User: How can a nanobody grip a site made largely of β-strand and small nonpolar side chains? The target is a bacterial MBG domain-containing protein.

Target sequence: MVPNSSFRTVTPSDTYAIKGGPARALYVGGTGAVAALNENGVAVTFEAVPAGAVLPIATARVNATGTTATNIIAL

Starting nanobody: QVQLQESGGGLVQAGGSLRLSCAASGNISSFLLSGWYRQAPGKEREFVASISDRGSIFYADSVKGRFTISRDNAKNTVYLQMNSLKPEDTAVYYCAVLVLVDRRGLRFRFYWGQGTQVTVSS

Co-folded model of the target and the binder:
């Protein structure tokens, strides 16, 4: 098992990357908006993301600004 | 606006099968993700299955091996084949799609169908 490739809780941050390296996808445990950087470093906003959704975005960072969803997990 | 029409729900005995369909109308070319969620009485809505525009598929652990999601882009339709149904699968099943709502590709939003009841009797 690669240490940074498994279940990882994301703390949204406008300055710090996802701990353990980029996510291949994001699980959202609590309903809300998610703002995350795409592969070009540009923020993409996902509105009204329901609890249980898996967002198919490869991302190095989930921004605090624009994110109201909770219990975000890097996959 | 995206409109979603679910069909295929109903009453079935445990061990039986149902196939749910979700026909989308309007412009579906911007769907990043299509999927199924369910809500049992007194519980939170939960993820069941999803398929991305590139064909990546995810399932909730509780349905792996029994449910199969598929998508027919030409018909603007998402399917959920449900086999080996259990009483625990009883819920309202919702179709949901993740749609680009800003032409610059900066914002996406989930849209939901009205739901279709699936009841599995023991």
């Amino acid at each position: 098992m690669v240490p940074n490739s498994s279940f990882r809780t994301v703390t949204p941050s406008d300055t710090y990357a996802i701990k353990g390296g980029p996510a291949r996808a994001l699980y959202v445990g609590g309903t809300g908006a998610v703002a995350a950087l795409n592969e070009n470093g540009v923020a993409v906003t996902f509105e009204a993301v329901p609890a249980g959704a898996v967002l198919p975005i490869a991302t190095a960072r989930v921004n605090a600004t624009g994110t109201t969803a909770t219990n975000i997990i890097a996959l | 606006q995206v409109q979603l029409q679910e069909s295929g729900g109903g009453l079935v005995q445990a061990g039986g099968s149902l196939r749910l369909s979700c026909a989308a109308s309007g412009n579906i070319s911007s769907f990043l993700l299509s999927g199924w969620y369910r809500q049992a009485p007194g519980k939170e809505r939960e993820f069941v299955a999803s398929i991305s525009d590139r064909g990546s598929i995810f399932y909730a652990d509780s349905v792996k091996g029994r449910f199969t999601i598929s998508r027919d882009n030409a018909k603007n339709t998402v399917y959920l084949q449900m086999n080996s149904l259990k009483p625990e699968d009883t819920a309202v099943y919702y179709c949901a799609v993740l749609v680009l709502v800003d032409r610059r590709g900066l914002r996406f939003r989930f849209y939901w169908g009205q739901g279709t009841q699936v009841t599995v009797s023991s």

Reply: It has to cover nonpolar surface while satisfying polar backbone groups. At the start, CDR3 forms backbone hydrogen bonds with target T45 and E47, and nearby side chains cover target V44, F46, V49 and P50. Numbering is sequential along each chain, not by an antibody scheme. All structures and binding effects here are computed rather than measured.

User: What does the nanobody mutation F110→Q do?

Reply: Predicted affinity falls sharply. F110, in CDR3, rests against target V49, P50 and L55. Glutamine probably suits that nonpolar patch poorly, though this design cannot be placed reliably on the target.

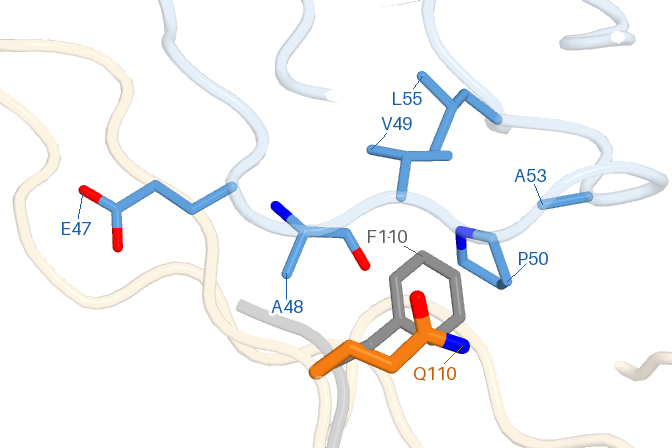
F110→Q is overlaid on the earlier pose near target V49, P50 and L55, with the old side chain gray, the new one orange and target residues blue. Only one of the repeated predictions is pictured each time, with dashes for its possible hydrogen bonds; the discussion ignores those that don't recur across predictions.

User: And L32→F, in CDR1?

Reply: It ranks about the same, so leucine stays. The ring keeps leucine's contact with target P56 and adds target F46, to no evident benefit.

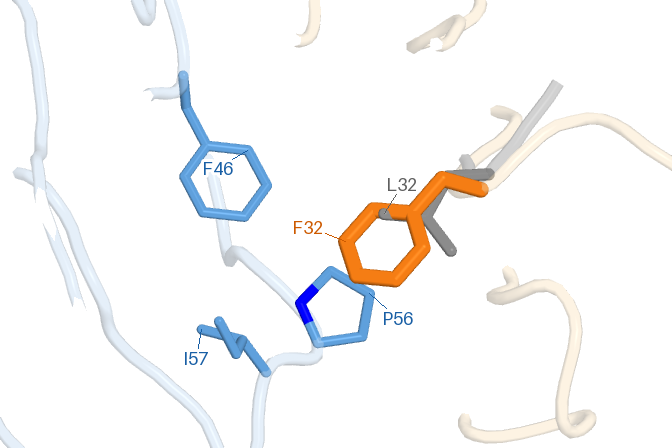
L32→F is shown beside target F46, P56 and I57.

User: What about L106→F, in CDR3?

Reply: Predicted binding is essentially unchanged, and the starting design remains the current lead. Both residues touch target V42 and share a backbone hydrogen bond with target T45. Phenylalanine's extra reach to target V44 seems to add little.

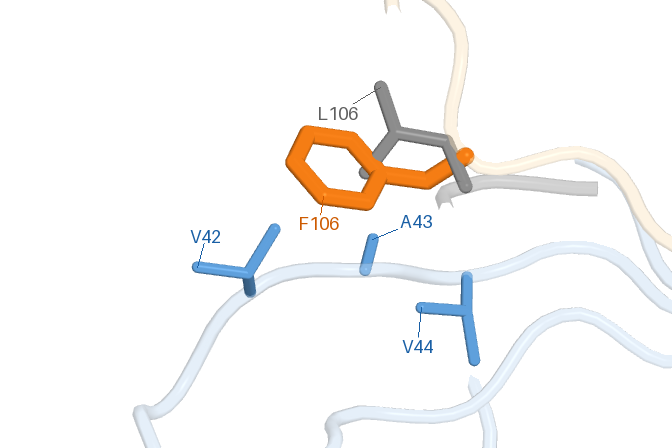
L106→F appears with target V42, A43 and V44.

User: How does L33→S fare?

Reply: It ranks better and becomes the current lead. This CDR1 position touches target P56 with either side chain. Elsewhere, binder F58 gains contact with target A25, and binder R107 settles against target T45 and E47, so the smaller residue may help indirectly.

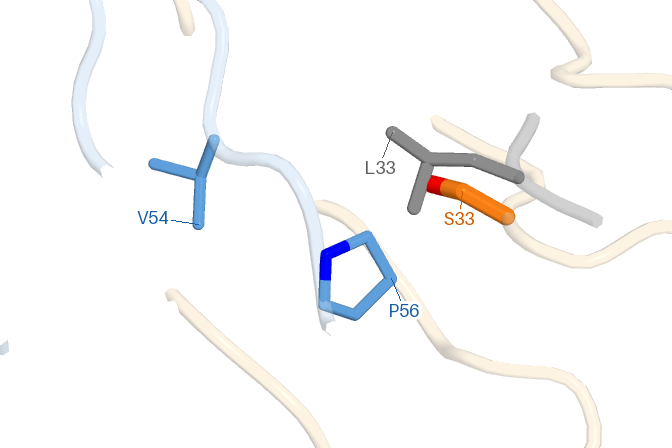
L33→S is drawn near target V54 and P56.

User: With S33 in place, what does F110→I do?

Reply: Predicted binding is much weaker. Phenylalanine spans target V49, P50, A53 and L55, whereas isoleucine reaches only P50. Being hydrophobic is apparently not enough without the ring's breadth.

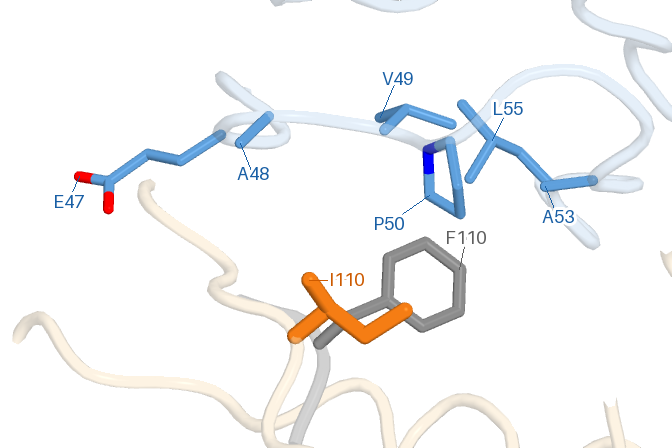
F110→I is shown with target V49, P50, A53 and L55.

User: And R107→S, in CDR3?

Reply: Predicted affinity falls. Arginine lies along target T45 and E47 and forms a salt bridge with the latter. Serine hydrogen-bonds to that glutamate, which probably cannot replace the charge pairing and the long side chain.

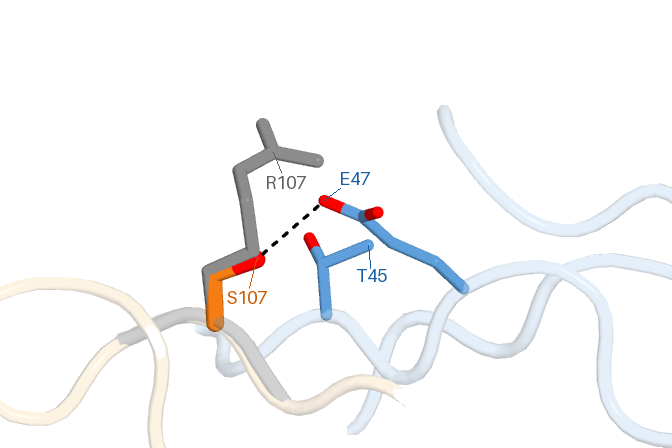
R107→S appears beside target T45 and E47.

User: What happens with F110→Y?

Reply: Predicted affinity rises, making L33→S/F110→Y the current lead. Tyrosine keeps target V49 and P50 but gives up A53 and L55, while binder framework residue Y37 gains target P50. The aromatic ring is preserved, but the contacts don't explain why adding a hydroxyl helps.

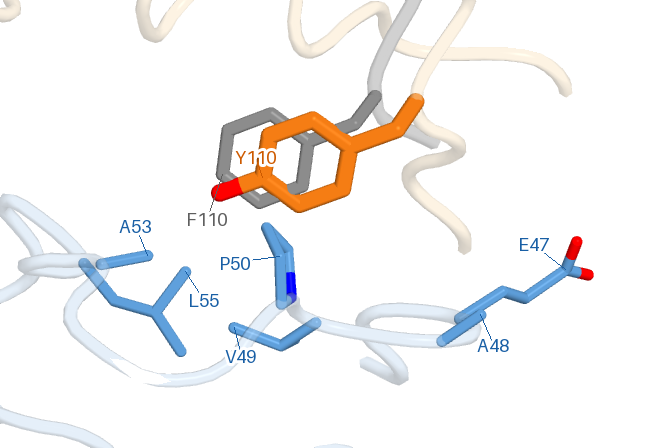
F110→Y is drawn among target V49, P50, A53 and L55.

User: How about L106→M?

Reply: The ranking hardly moves, and leucine is kept. Methionine loses the contact with target V42 but retains the backbone bond to target T45. Together with the phenylalanine result, this suggests the backbone matters more here than the exact hydrophobic side chain.

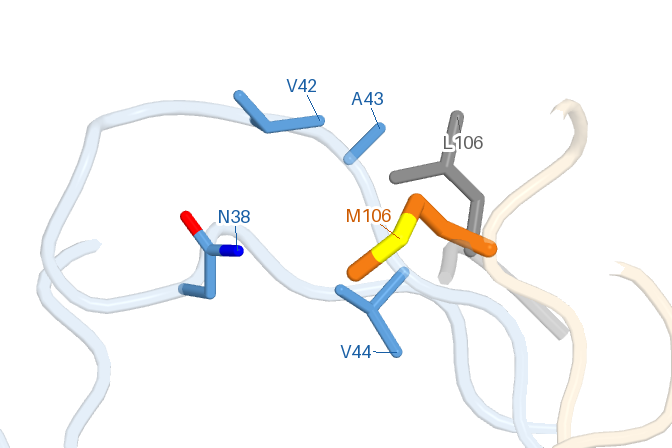
L106→M is shown near target N38, V42 and V44.

User: What does F108→K do, in CDR3?

Reply: The design ranks far worse. Lysine keeps phenylalanine's contacts with target V44 and F46 and its backbone bonds to target T45 and E47. However, the pose shifts, and binder L32 leaves target F46 and P56. A flexible, charged chain is probably a poor substitute for a ring on this nonpolar surface.

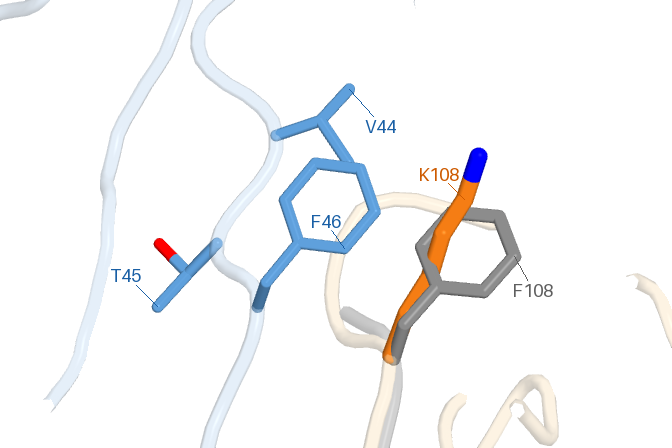
F108→K appears with target V44, T45 and F46.

User: What if L32→F is made in the current lead?

Reply: This time predicted binding is weaker. Leucine now touches both target F46 and P56, and phenylalanine adds target I57. The contacts don't explain the drop, but a mutation that is neutral in one background can evidently cost something in another.

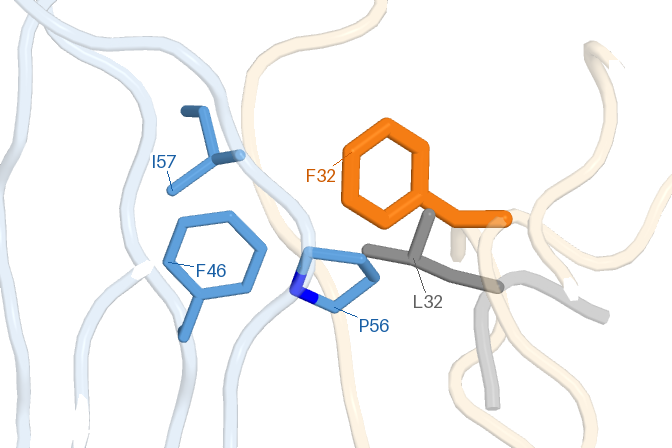
L32→F is drawn against target F46, P56 and I57.

User: And L32→S?

Reply: Predicted affinity falls steeply. Serine loses target F46 and only grazes target P56, so it is probably too small and polar to cover the patch that leucine covers.

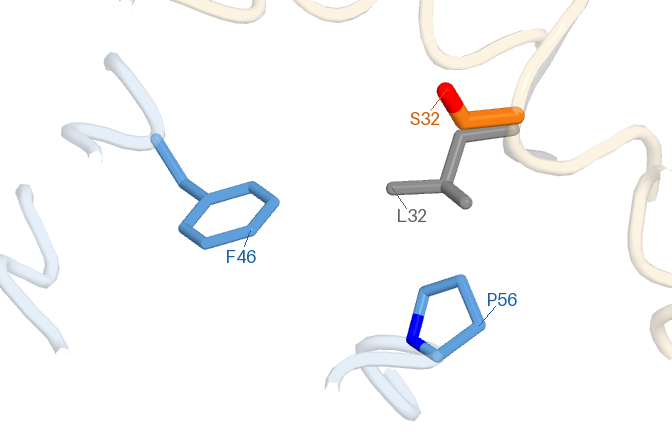
L32→S is shown with target F46 and P56.

User: How does F108→M compare?

Reply: It ranks far worse than the current lead. The backbone bonds and the contact with target F46 survive, but target V44 is lost. Binder L32 also parts from target F46 and P56, and binder S52 from target P56. As with lysine, removing the ring seems to unsettle neighbouring contacts.

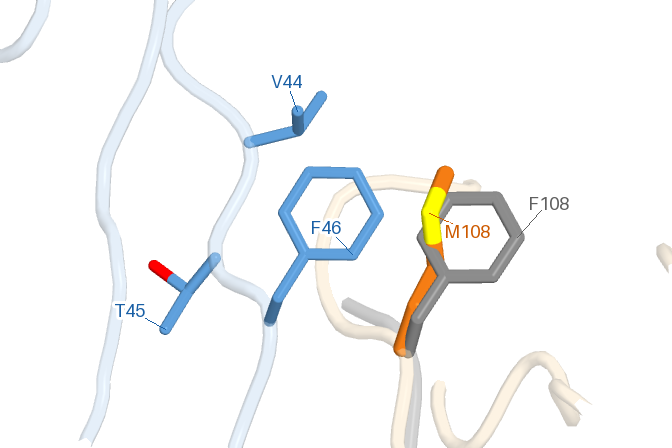
F108→M appears beside target V44, T45 and F46.

User: What about F108→Y?

Reply: Predicted binding is stronger, and the current lead becomes L33→S/F108→Y/F110→Y. Tyrosine preserves the contacts with target V44 and F46 along with the backbone bonds, while binder L98 eases away from target F46. That fits a preference for a ring, though it leaves tyrosine's advantage unexplained.

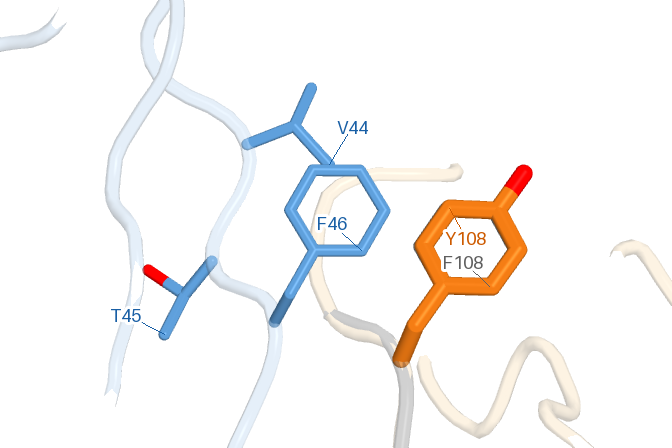
F108→Y is drawn with target V44, T45 and F46.

User: What does the reversal Y110→F do?

Reply: The design ranks worse, so tyrosine stays. Phenylalanine regains target A53 and L55 alongside V49 and P50, but binder L32 loses target P56 and binder Y37 loses target P50. Touching more residues does not guarantee a better prediction.

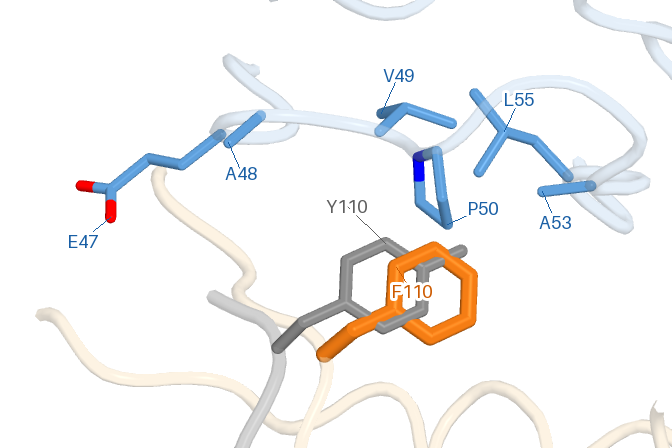
Y110→F is shown among target V49, P50, A53 and L55.

User: And Y110→G?

Reply: Predicted binding is far weaker. Glycine makes a backbone hydrogen bond with target E47 but has no side chain to cover target V49 and P50, which is the likely cost. Binder R107 also stops lying against target T45 and E47.

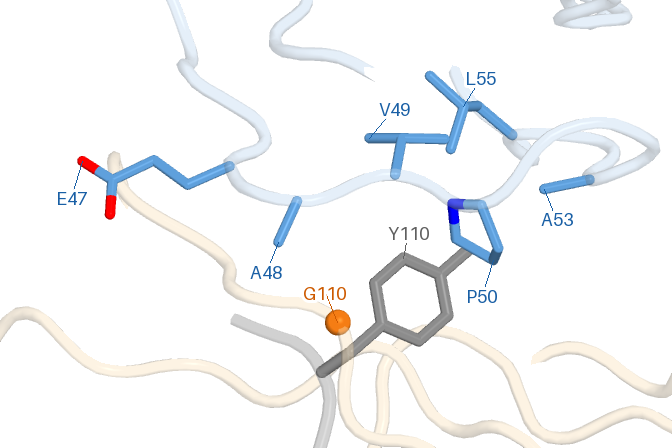
Y110→G appears near target E47, V49 and P50.

User: How does L98→S fare, in CDR3?

Reply: Predicted affinity falls a long way. Leucine only brushes target F46 and L55, and serine brushes F46 alone, while binder R107 loses target T45. Such small changes hardly explain the drop; leucine may support the shape of CDR3.

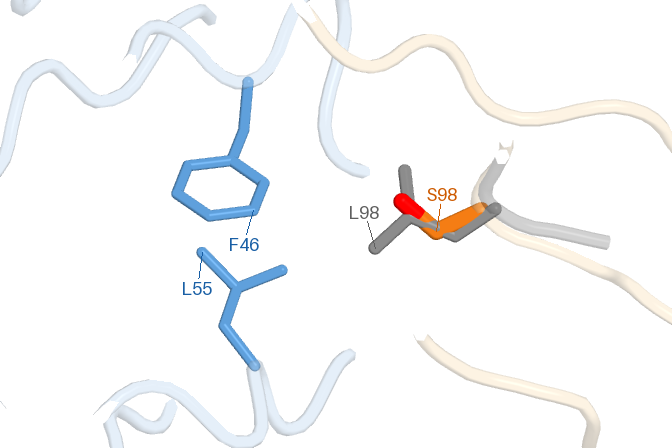
L98→S is drawn beside target F46 and L55.

User: What happens with G105→I, in the same loop?

Reply: It ranks worse. Glycine skims target V44, and isoleucine skims target A43 and T45 instead. Binder R107 loses target T45, and gains elsewhere, including a salt bridge from binder R54 to target E39, do not rescue the design. Glycine may allow a loop shape that a branched residue resists.

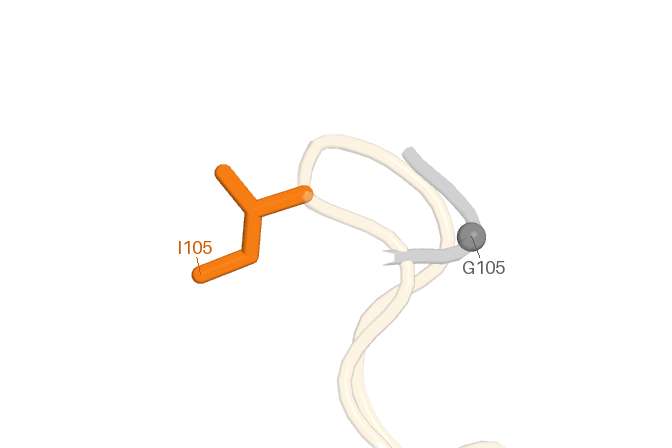
G105→I is shown with the old binder overlaid on the new pose and no target residue near enough to draw.

User: Which design is best overall?

Reply: L33→S/F108→Y/F110→Y, which ranks far better than the start and has a confidently predicted interface.

Its sequence: QVQLQESGGGLVQAGGSLRLSCAASGNISSFLSSGWYRQAPGKEREFVASISDRGSIFYADSVKGRFTISRDNAKNTVYLQMNSLKPEDTAVYYCAVLVLVDRRGLRYRYYWGQGTQVTVSS

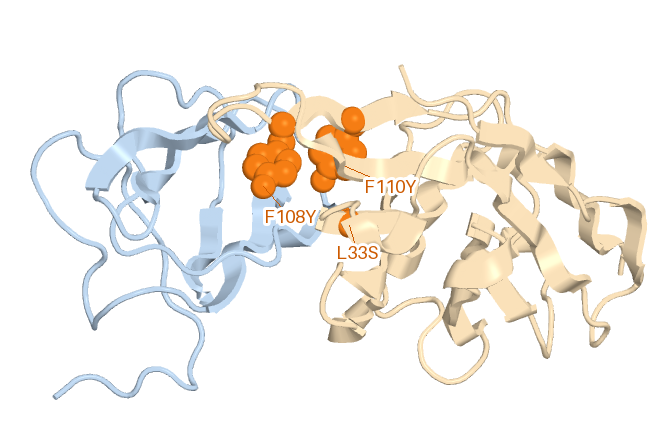
The whole final complex shows the target in pale blue, the binder in pale orange and the mutated side chains as orange spheres.

User: So what does this target want from a binder?

Reply: The predictions favor a CDR3 that pairs its backbone with target T45 and E47 through binder positions 106 and 108. They favor aromatic rings at binder 108, over target V44 and F46, and at binder 110, over target V49 and P50, with tyrosine ahead of phenylalanine at both. Binder R107 and R109 complement the charge of target E47, although only R107 is tested.

Around that core, the preferred binder has leucine at 32 to cover target F46 and P56, serine at 33, leucine at 98 and glycine at 105. Position 106 accepts leucine, phenylalanine or methionine. Untested contacts complete the interface: binder Y37 and W112 with target P50, binder F47 with target G52, binder S52 with target P56, and binder F58 with target V54.

The predictions argue most strongly against removing the ring at binder 108 or 110, even for another hydrophobic side chain, and against shrinking L32 or L98 to serine.